# Side-chain swaps in a minibinder for an AlpA family protein

The target is an AlpA family phage regulatory protein from Alteromonas sediminis: MVILMSNKAITPRWLRMKQLSDYTGFSPAYLYKLISLGKFPASKKIDPKISVWERTVVDEWMDSQVEHQEAL

The starting binder has 92 residues: QFFQFVVRDPDDDSGLTVVPFIEIEAEDGGGGRIRSIQIVFRVVPYIDREDLIILLREEIRNLRRAIRRYPANARELRRILRMFEERLRRLQ

A model of the two together, with the target as the first chain:
């Protein structure tokens, strides 16, 4: 079972929707609803058929949500 | 009341896709009743075909759960479900 955990410890720099959903804890439909409302960063198309989110952009968005909810 | 899906092929790389979202407002008192069922069409930038399929499958699951939870509205919910299933079939 040496290959069992090949990529589990590494979060990729570019996230597809499935990975984005796992990373943020939000469902795909909710994420796309937020995107349509301008409340979550839009994806970048690296190919007409491939939309990705940069992990740093997602992290920055998540950090900004914490600051809005509570001053530390 | 006529529903029209205005859905463009995301493979055309228009950058904008009109995506249907199901919004259900439940009655206050409970009892398995729905106050309103709406299909809200929103413009989603840069959604790819795979993600649109993922989103439609999620909405279909939500509709199937709603049919079980709100049996009084099952006829209307099933009609909406068929529309989403047809769109999904055409994408696949």
């Amino acid at each position: 079972m040496v290959i069992l955990m090949s990529n589990k410890a590494i979060t990729p720099r570019w996230l597809r929707m499935k990975q984005l959903s796992d990373y943020t804890g939000f469902s795909p439909a909710y994420l796309y609803k937020l995107i349509s409302l301008g409340k979550f960063p839009a994806s970048k198309k690296i190919d007409p058929k491939i939309s990705v989110w940069e992990r740093t952009v997602v992290d920055e968005w998540m950090d900004s949500q914490v600051e809005h909810q509570e001053a530390l | 009341q006529f529903f029209q899906f205005v859905v463009r092929d995301p493979d055309d790389d228009s950058g904008l896709t009109v995506v249907p979202f199901i919004e259900i407002e439940a009655e206050d008192g409970g009892g398995g009743r729905i106050r309103s069922i709406q299909i809200v069409f929103r413009v989603v930038p840069y959604i790819d075909r795979e993600d649109l399929i993922i989103l439609l499958r999620e909405e279909i699951r939500n509709l199937r759960r709603a049919i079980r939870r709100y049996p009084a509205n099952a006829r209307e919910l099933r009609r909406i479900l068929r529309m989403f299933e047809e769109r999904l079939r055409r994408l696949q």

The target's site includes helical residues M17, K18 and much of the stretch from P28 to L37, with loop and strand residues such as R16, S43, K49 and S51. Every structure and outcome here comes from computation, not measurement. Each variant is compared with the reference, the best design so far.

## L55V

Is the L55V variant predicted to bind at least as well as the reference? Yes, it surpasses it and becomes the reference. In the binder's first helix, leucine and valine both rest against target A29 and Y32. The shorter side chain may fit more comfortably, though the unchanged contacts leave this open.

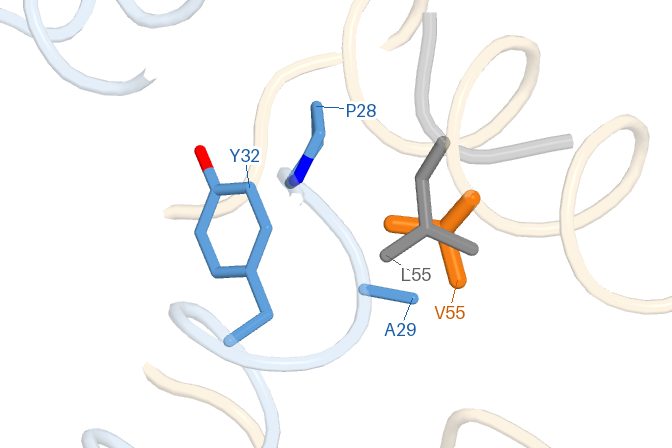
L55V beside target P28, A29 and Y32, with the old side chain gray, the new one orange and target residues blue. Throughout, dashed lines are the polar contacts of just the one model drawn; only those that persist from model to model count as bonds in the text.

## D9L

Would you agree that D9L improves predicted binding? You should disagree, as it worsens it. Neither side chain at this binder loop position holds a lasting contact with the target, so the contacts do not explain the loss.

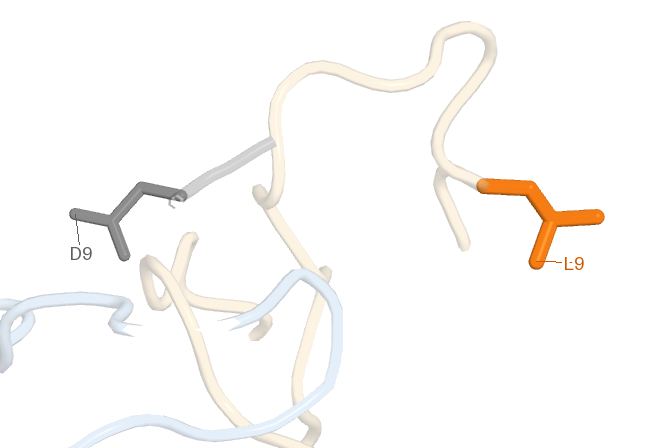
D9L, with the old binder laid onto the new pose and no target residue close enough to draw.

## E59I

Is the computed effect of E59I on affinity positive, negative or null? About null, so the reference stands. This first-helix glutamate only grazes target A29. Isoleucine gives up that touch, while binder V55 reaches target P28.

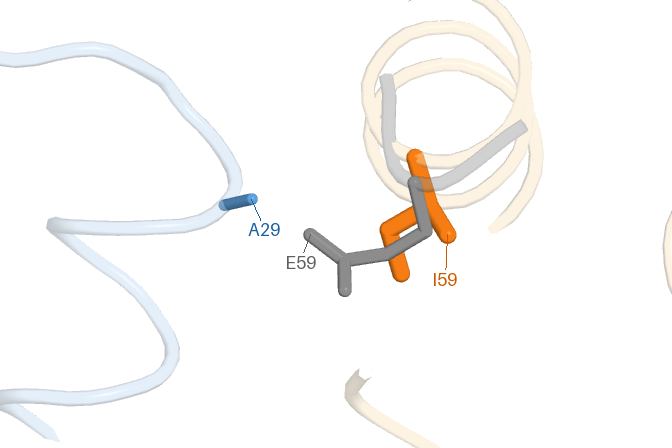
E59I near target A29.

## E23S

Does E23S match or beat the reference in predicted binding? No, it falls short. E23, on the binder's first strand, forms a salt bridge with target K33. Short, uncharged serine keeps no stable contact, which probably accounts for the drop.

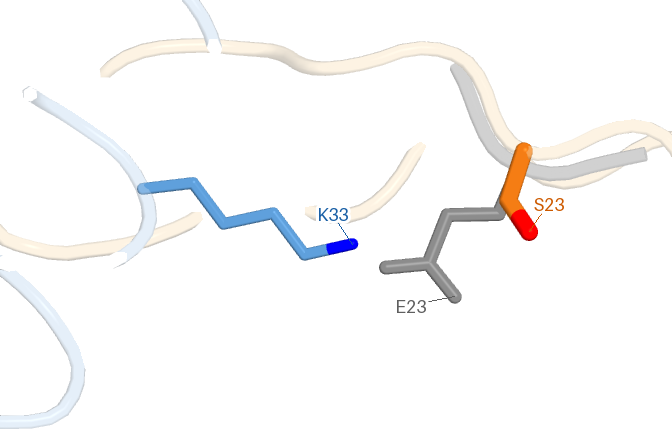
E23S near target K33.

## I54L

Should we expect the I54L variant to be a better binder? Yes, and the swap is carried forward. In the first helix, isoleucine leans on target P28, whereas leucine meets M17 and K18. Branching farther from the backbone may let it nestle against methionine and lysine's hydrocarbon stem.

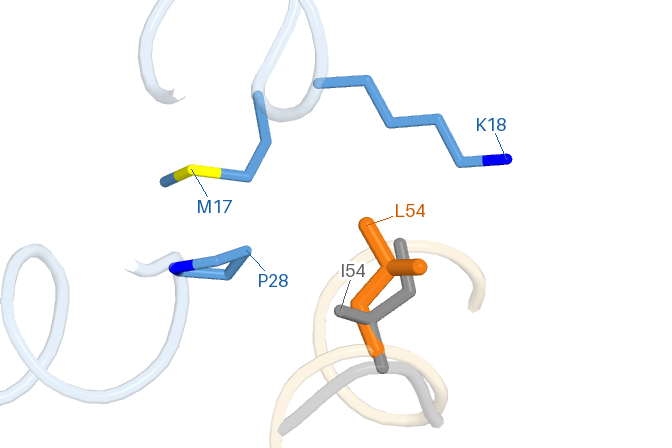
I54L among target M17, K18 and P28.

## D51P

Which way, if any, does D51P move predicted affinity? Sharply down. D51, in the first helix, lies against target M17 and Y32 and hydrogen-bonds to Y32. With proline, no reliable bound arrangement emerges. Proline cannot make that side-chain bond and may also distort the helix, and this variant cannot separate the two effects.

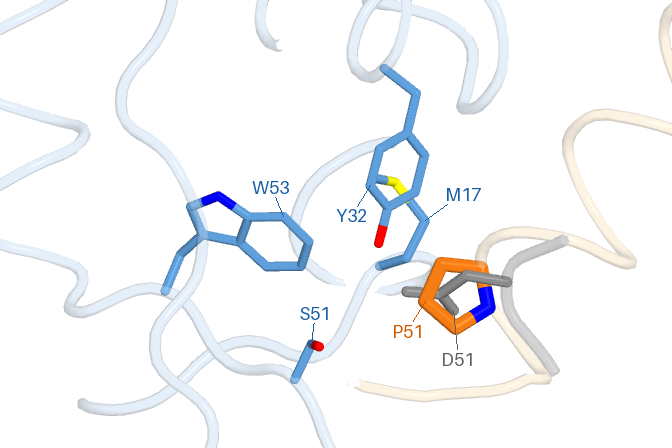
D51P laid onto the earlier design's pose, near target M17, Y32, S51 and W53.

## D11S

Does D11S reach the reference's level of modelled binding? Yes, it roughly matches it, but is not kept. The binder's loop aspartate only brushes target K49, so serine's lack of a regular partner seems to cost little.

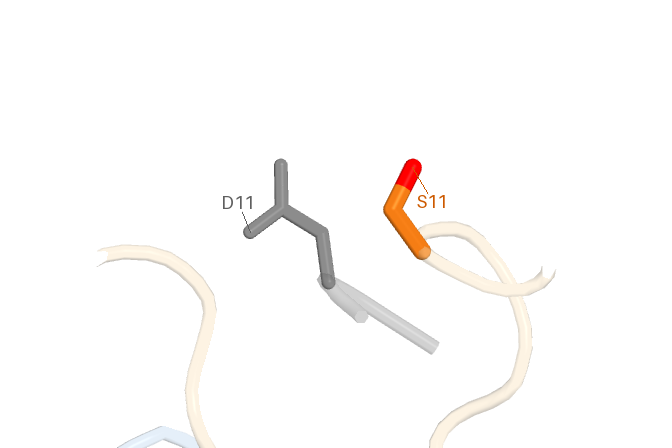
D11S, with the old binder laid onto the new pose and no target residue within drawing range.

## F21D

Is it fair to call F21D an improvement in predicted binding? No, it is a step down. F21, on the first strand, covers target A29, Y32 and K33. Aspartate scarcely reaches K33, and binder V55 trades target Y32 for P28. A negative charge near lysine apparently cannot replace the ring's broad nonpolar surface.

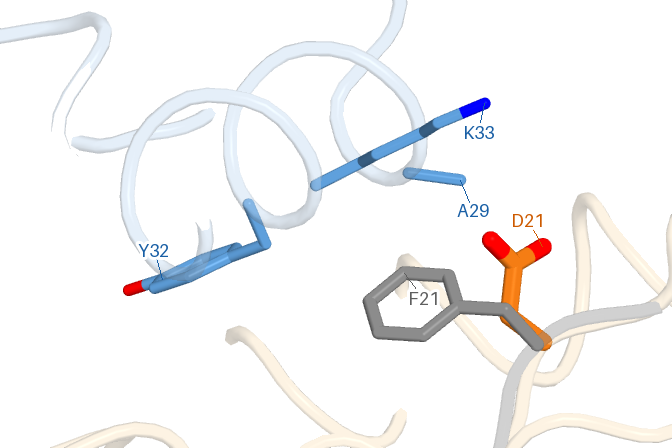
F21D beside target A29, Y32 and K33.

## I47Q

Does I47Q raise, lower or preserve computed affinity? It lowers it greatly. I47, in the loop before the binder's first helix, sits against target Y32. With polar glutamine the complex can no longer be modelled with confidence, suggesting that this spot needs a hydrophobic partner for the ring.

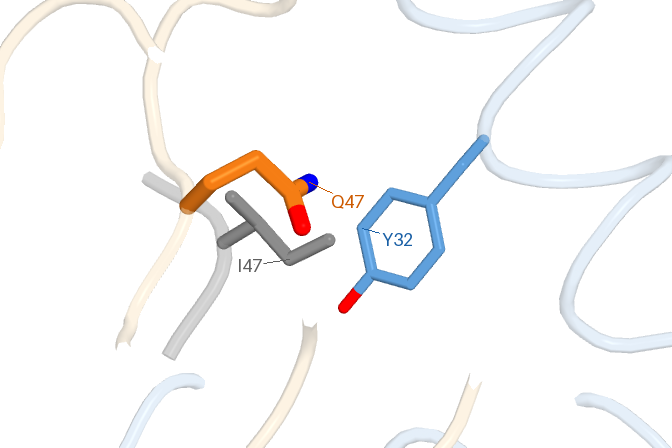
I47Q beside target Y32.

## E23A

Is the E23A variant expected to bind at least as well as the reference? No, it ranks lower. Alanine's methyl group finds no lasting partner, and the salt bridge to target K33 disappears. As with serine, the missing charge pair is the likely cause.

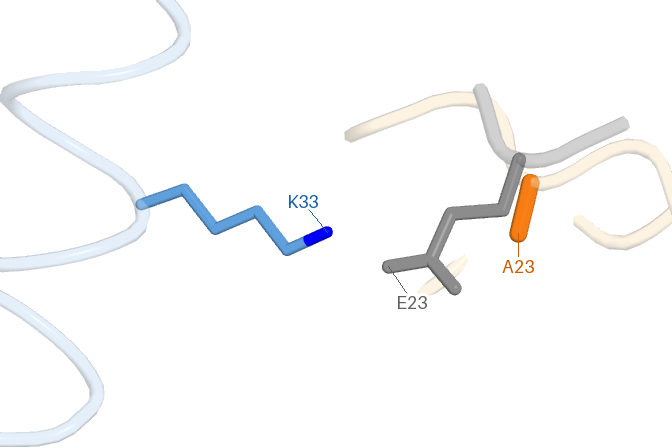
E23A near target K33.

## E23K

Would you agree that E23K strengthens predicted binding? You should disagree, as it weakens it. Lysine offers length but carries the same charge as target K33 and settles into no contact. Repulsion may contribute, but the lost salt bridge is what all three swaps here share.

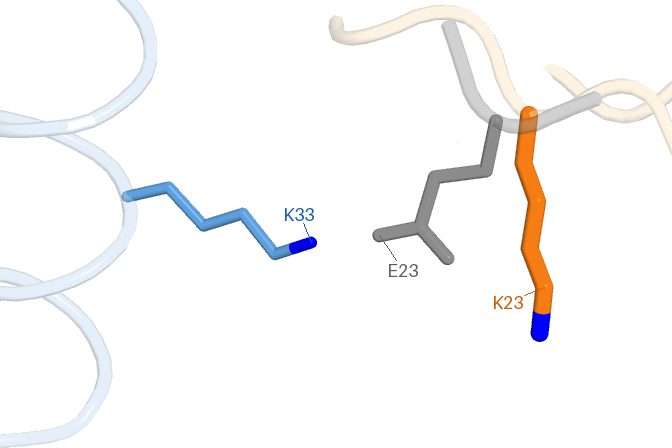
E23K near target K33.

## I47N

Is the modelled effect of I47N positive, negative or null? Strongly negative. Isoleucine's contact with target Y32 gives way to a complex with no trustworthy pose. Asparagine is closer to isoleucine in size than glutamine is, so the shared outcome points to polarity or shape more than length.

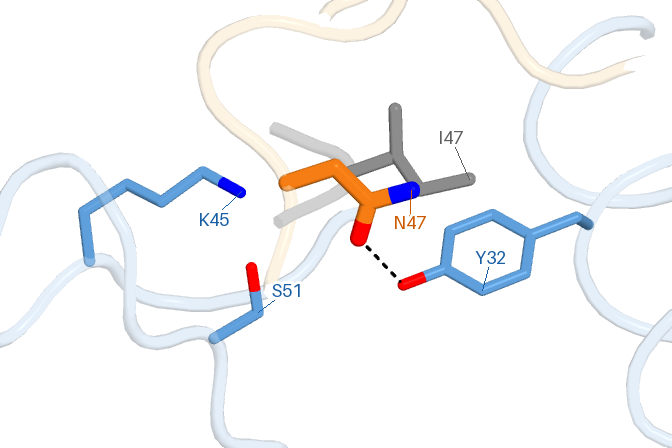
I47N near target Y32, K45 and S51.

## Y46T

Does Y46T meet the reference's standard of predicted binding? It exceeds it and becomes the new reference. This binder loop residue keeps its backbone hydrogen bonds to target S43 and S51. Tyrosine rests on target K45, while threonine tucks against S43 and adds a side-chain hydrogen bond to it. That short-range bond plausibly outweighs losing both the K45 contact and binder P45's contact with target I35.

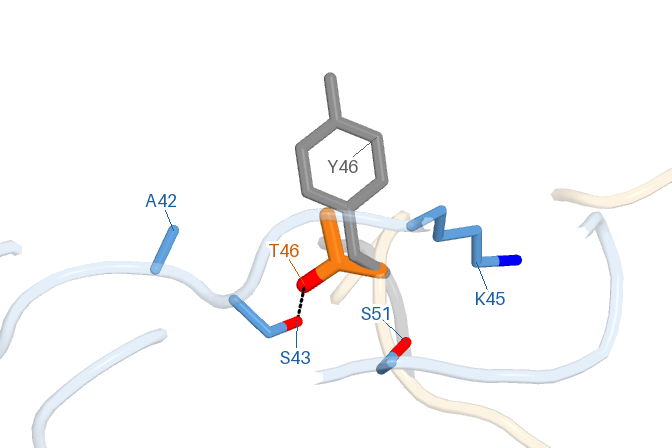
Y46T among target A42, S43, K45 and S51.

## E50D

Should we expect the E50D variant to bind better? No, about equally, and the reference stays. E50, in the first helix, forms a salt bridge with target R16, which the shorter aspartate hardly reaches. Binder D48 also pairs with R16 in the reference, perhaps making this bridge dispensable.

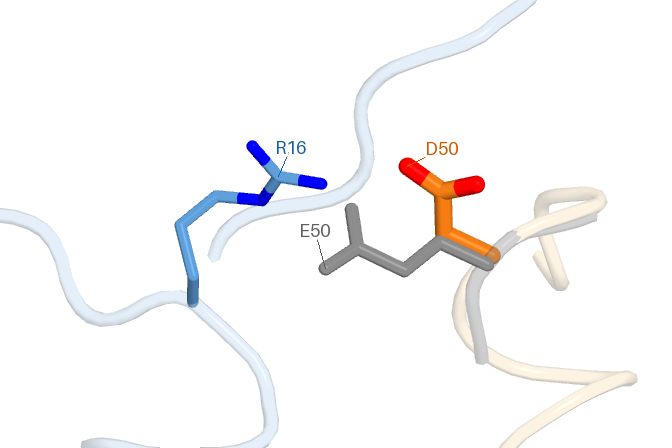
E50D near target R16.

## R87Q

Which way, if any, does R87Q move predicted affinity? Up, so the swap is kept. Neither residue at this position in the binder's second helix holds a contact with the target. Elsewhere, binder D11 settles against target K49, T46 gains a hydrogen bond to the S43 backbone and D48 nestles against S51, while binder R42 leaves target L37. Removing a positive charge might suit this lysine- and arginine-bearing site, but any effect is indirect and its cause uncertain.

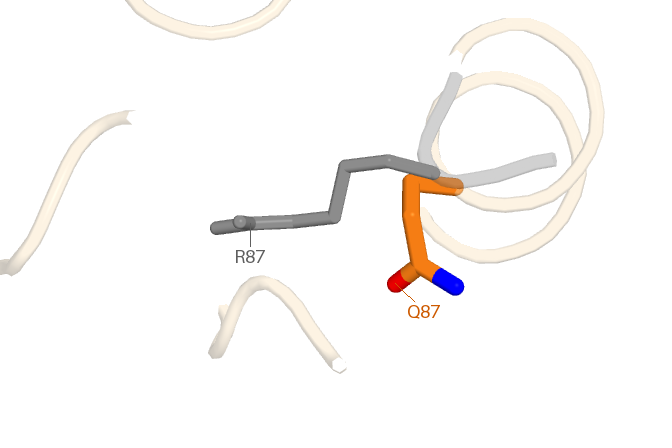
R87Q, with no target residue near enough to show.

## D48Y

Is D48Y at least the reference's equal in computed binding? No, it falls far short. Binder loop residue D48 forms a salt bridge with target R16, lies against K49 and S51, and hydrogen-bonds to the S51 backbone. Tyrosine instead touches target P48, K49 and I50 and bonds to the P48 backbone, while binder T46 loses its side-chain bond to the S43 backbone. The new contacts seem a poor exchange for aspartate's compact, charged network.

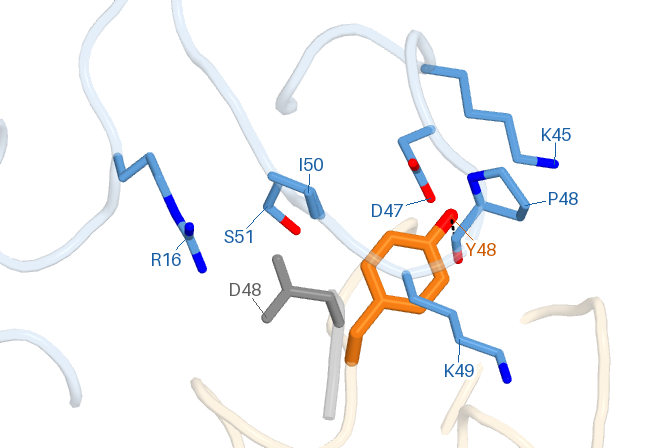
D48Y among target R16, K45, D47, P48, K49, I50 and S51.

## The resulting design

The best design carries Y46T/I54L/L55V/R87Q and is predicted to bind far better than the start, with a confidently modelled interface.

Its sequence is: QFFQFVVRDPDDDSGLTVVPFIEIEAEDGGGGRIRSIQIVFRVVPTIDREDLILVLREEIRNLRRAIRRYPANARELRRILRMFEEQLRRLQ

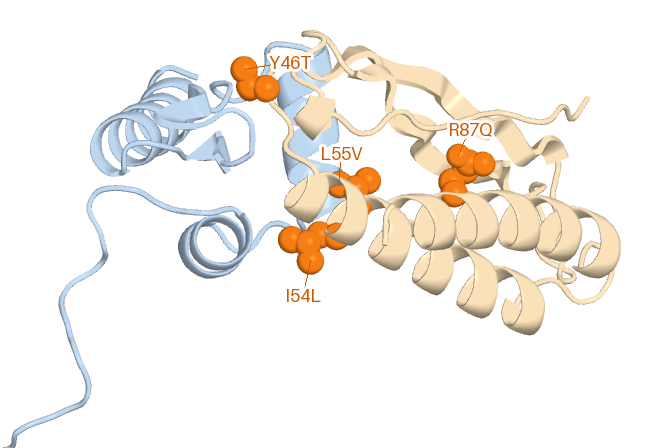
The whole final complex, with the target pale blue, the binder pale orange and side chains that differ from the start as orange spheres.

## What this target wants

The predictions favor nonpolar cover for target Y32 and its neighbors, supplied by binder F21, I47 and V55, with L54 against target M17 and K18. They also favor acidic side chains at binder positions 23 and 48, facing target K33 and R16, and aspartate over proline at 51, where it hydrogen-bonds to Y32. Threonine suits position 46, adding side-chain bonding to target S43 alongside the backbone bonds.

Binder positions 11, 50 and 59 tolerate the swaps tried. Away from the interface, the models prefer glutamine to arginine at 87 and aspartate to leucine at 9, for unclear reasons. They argue against losing the acid at 23 or placing aspartate at 21, and most strongly against polar amides at 47, tyrosine at 48 and proline at 51.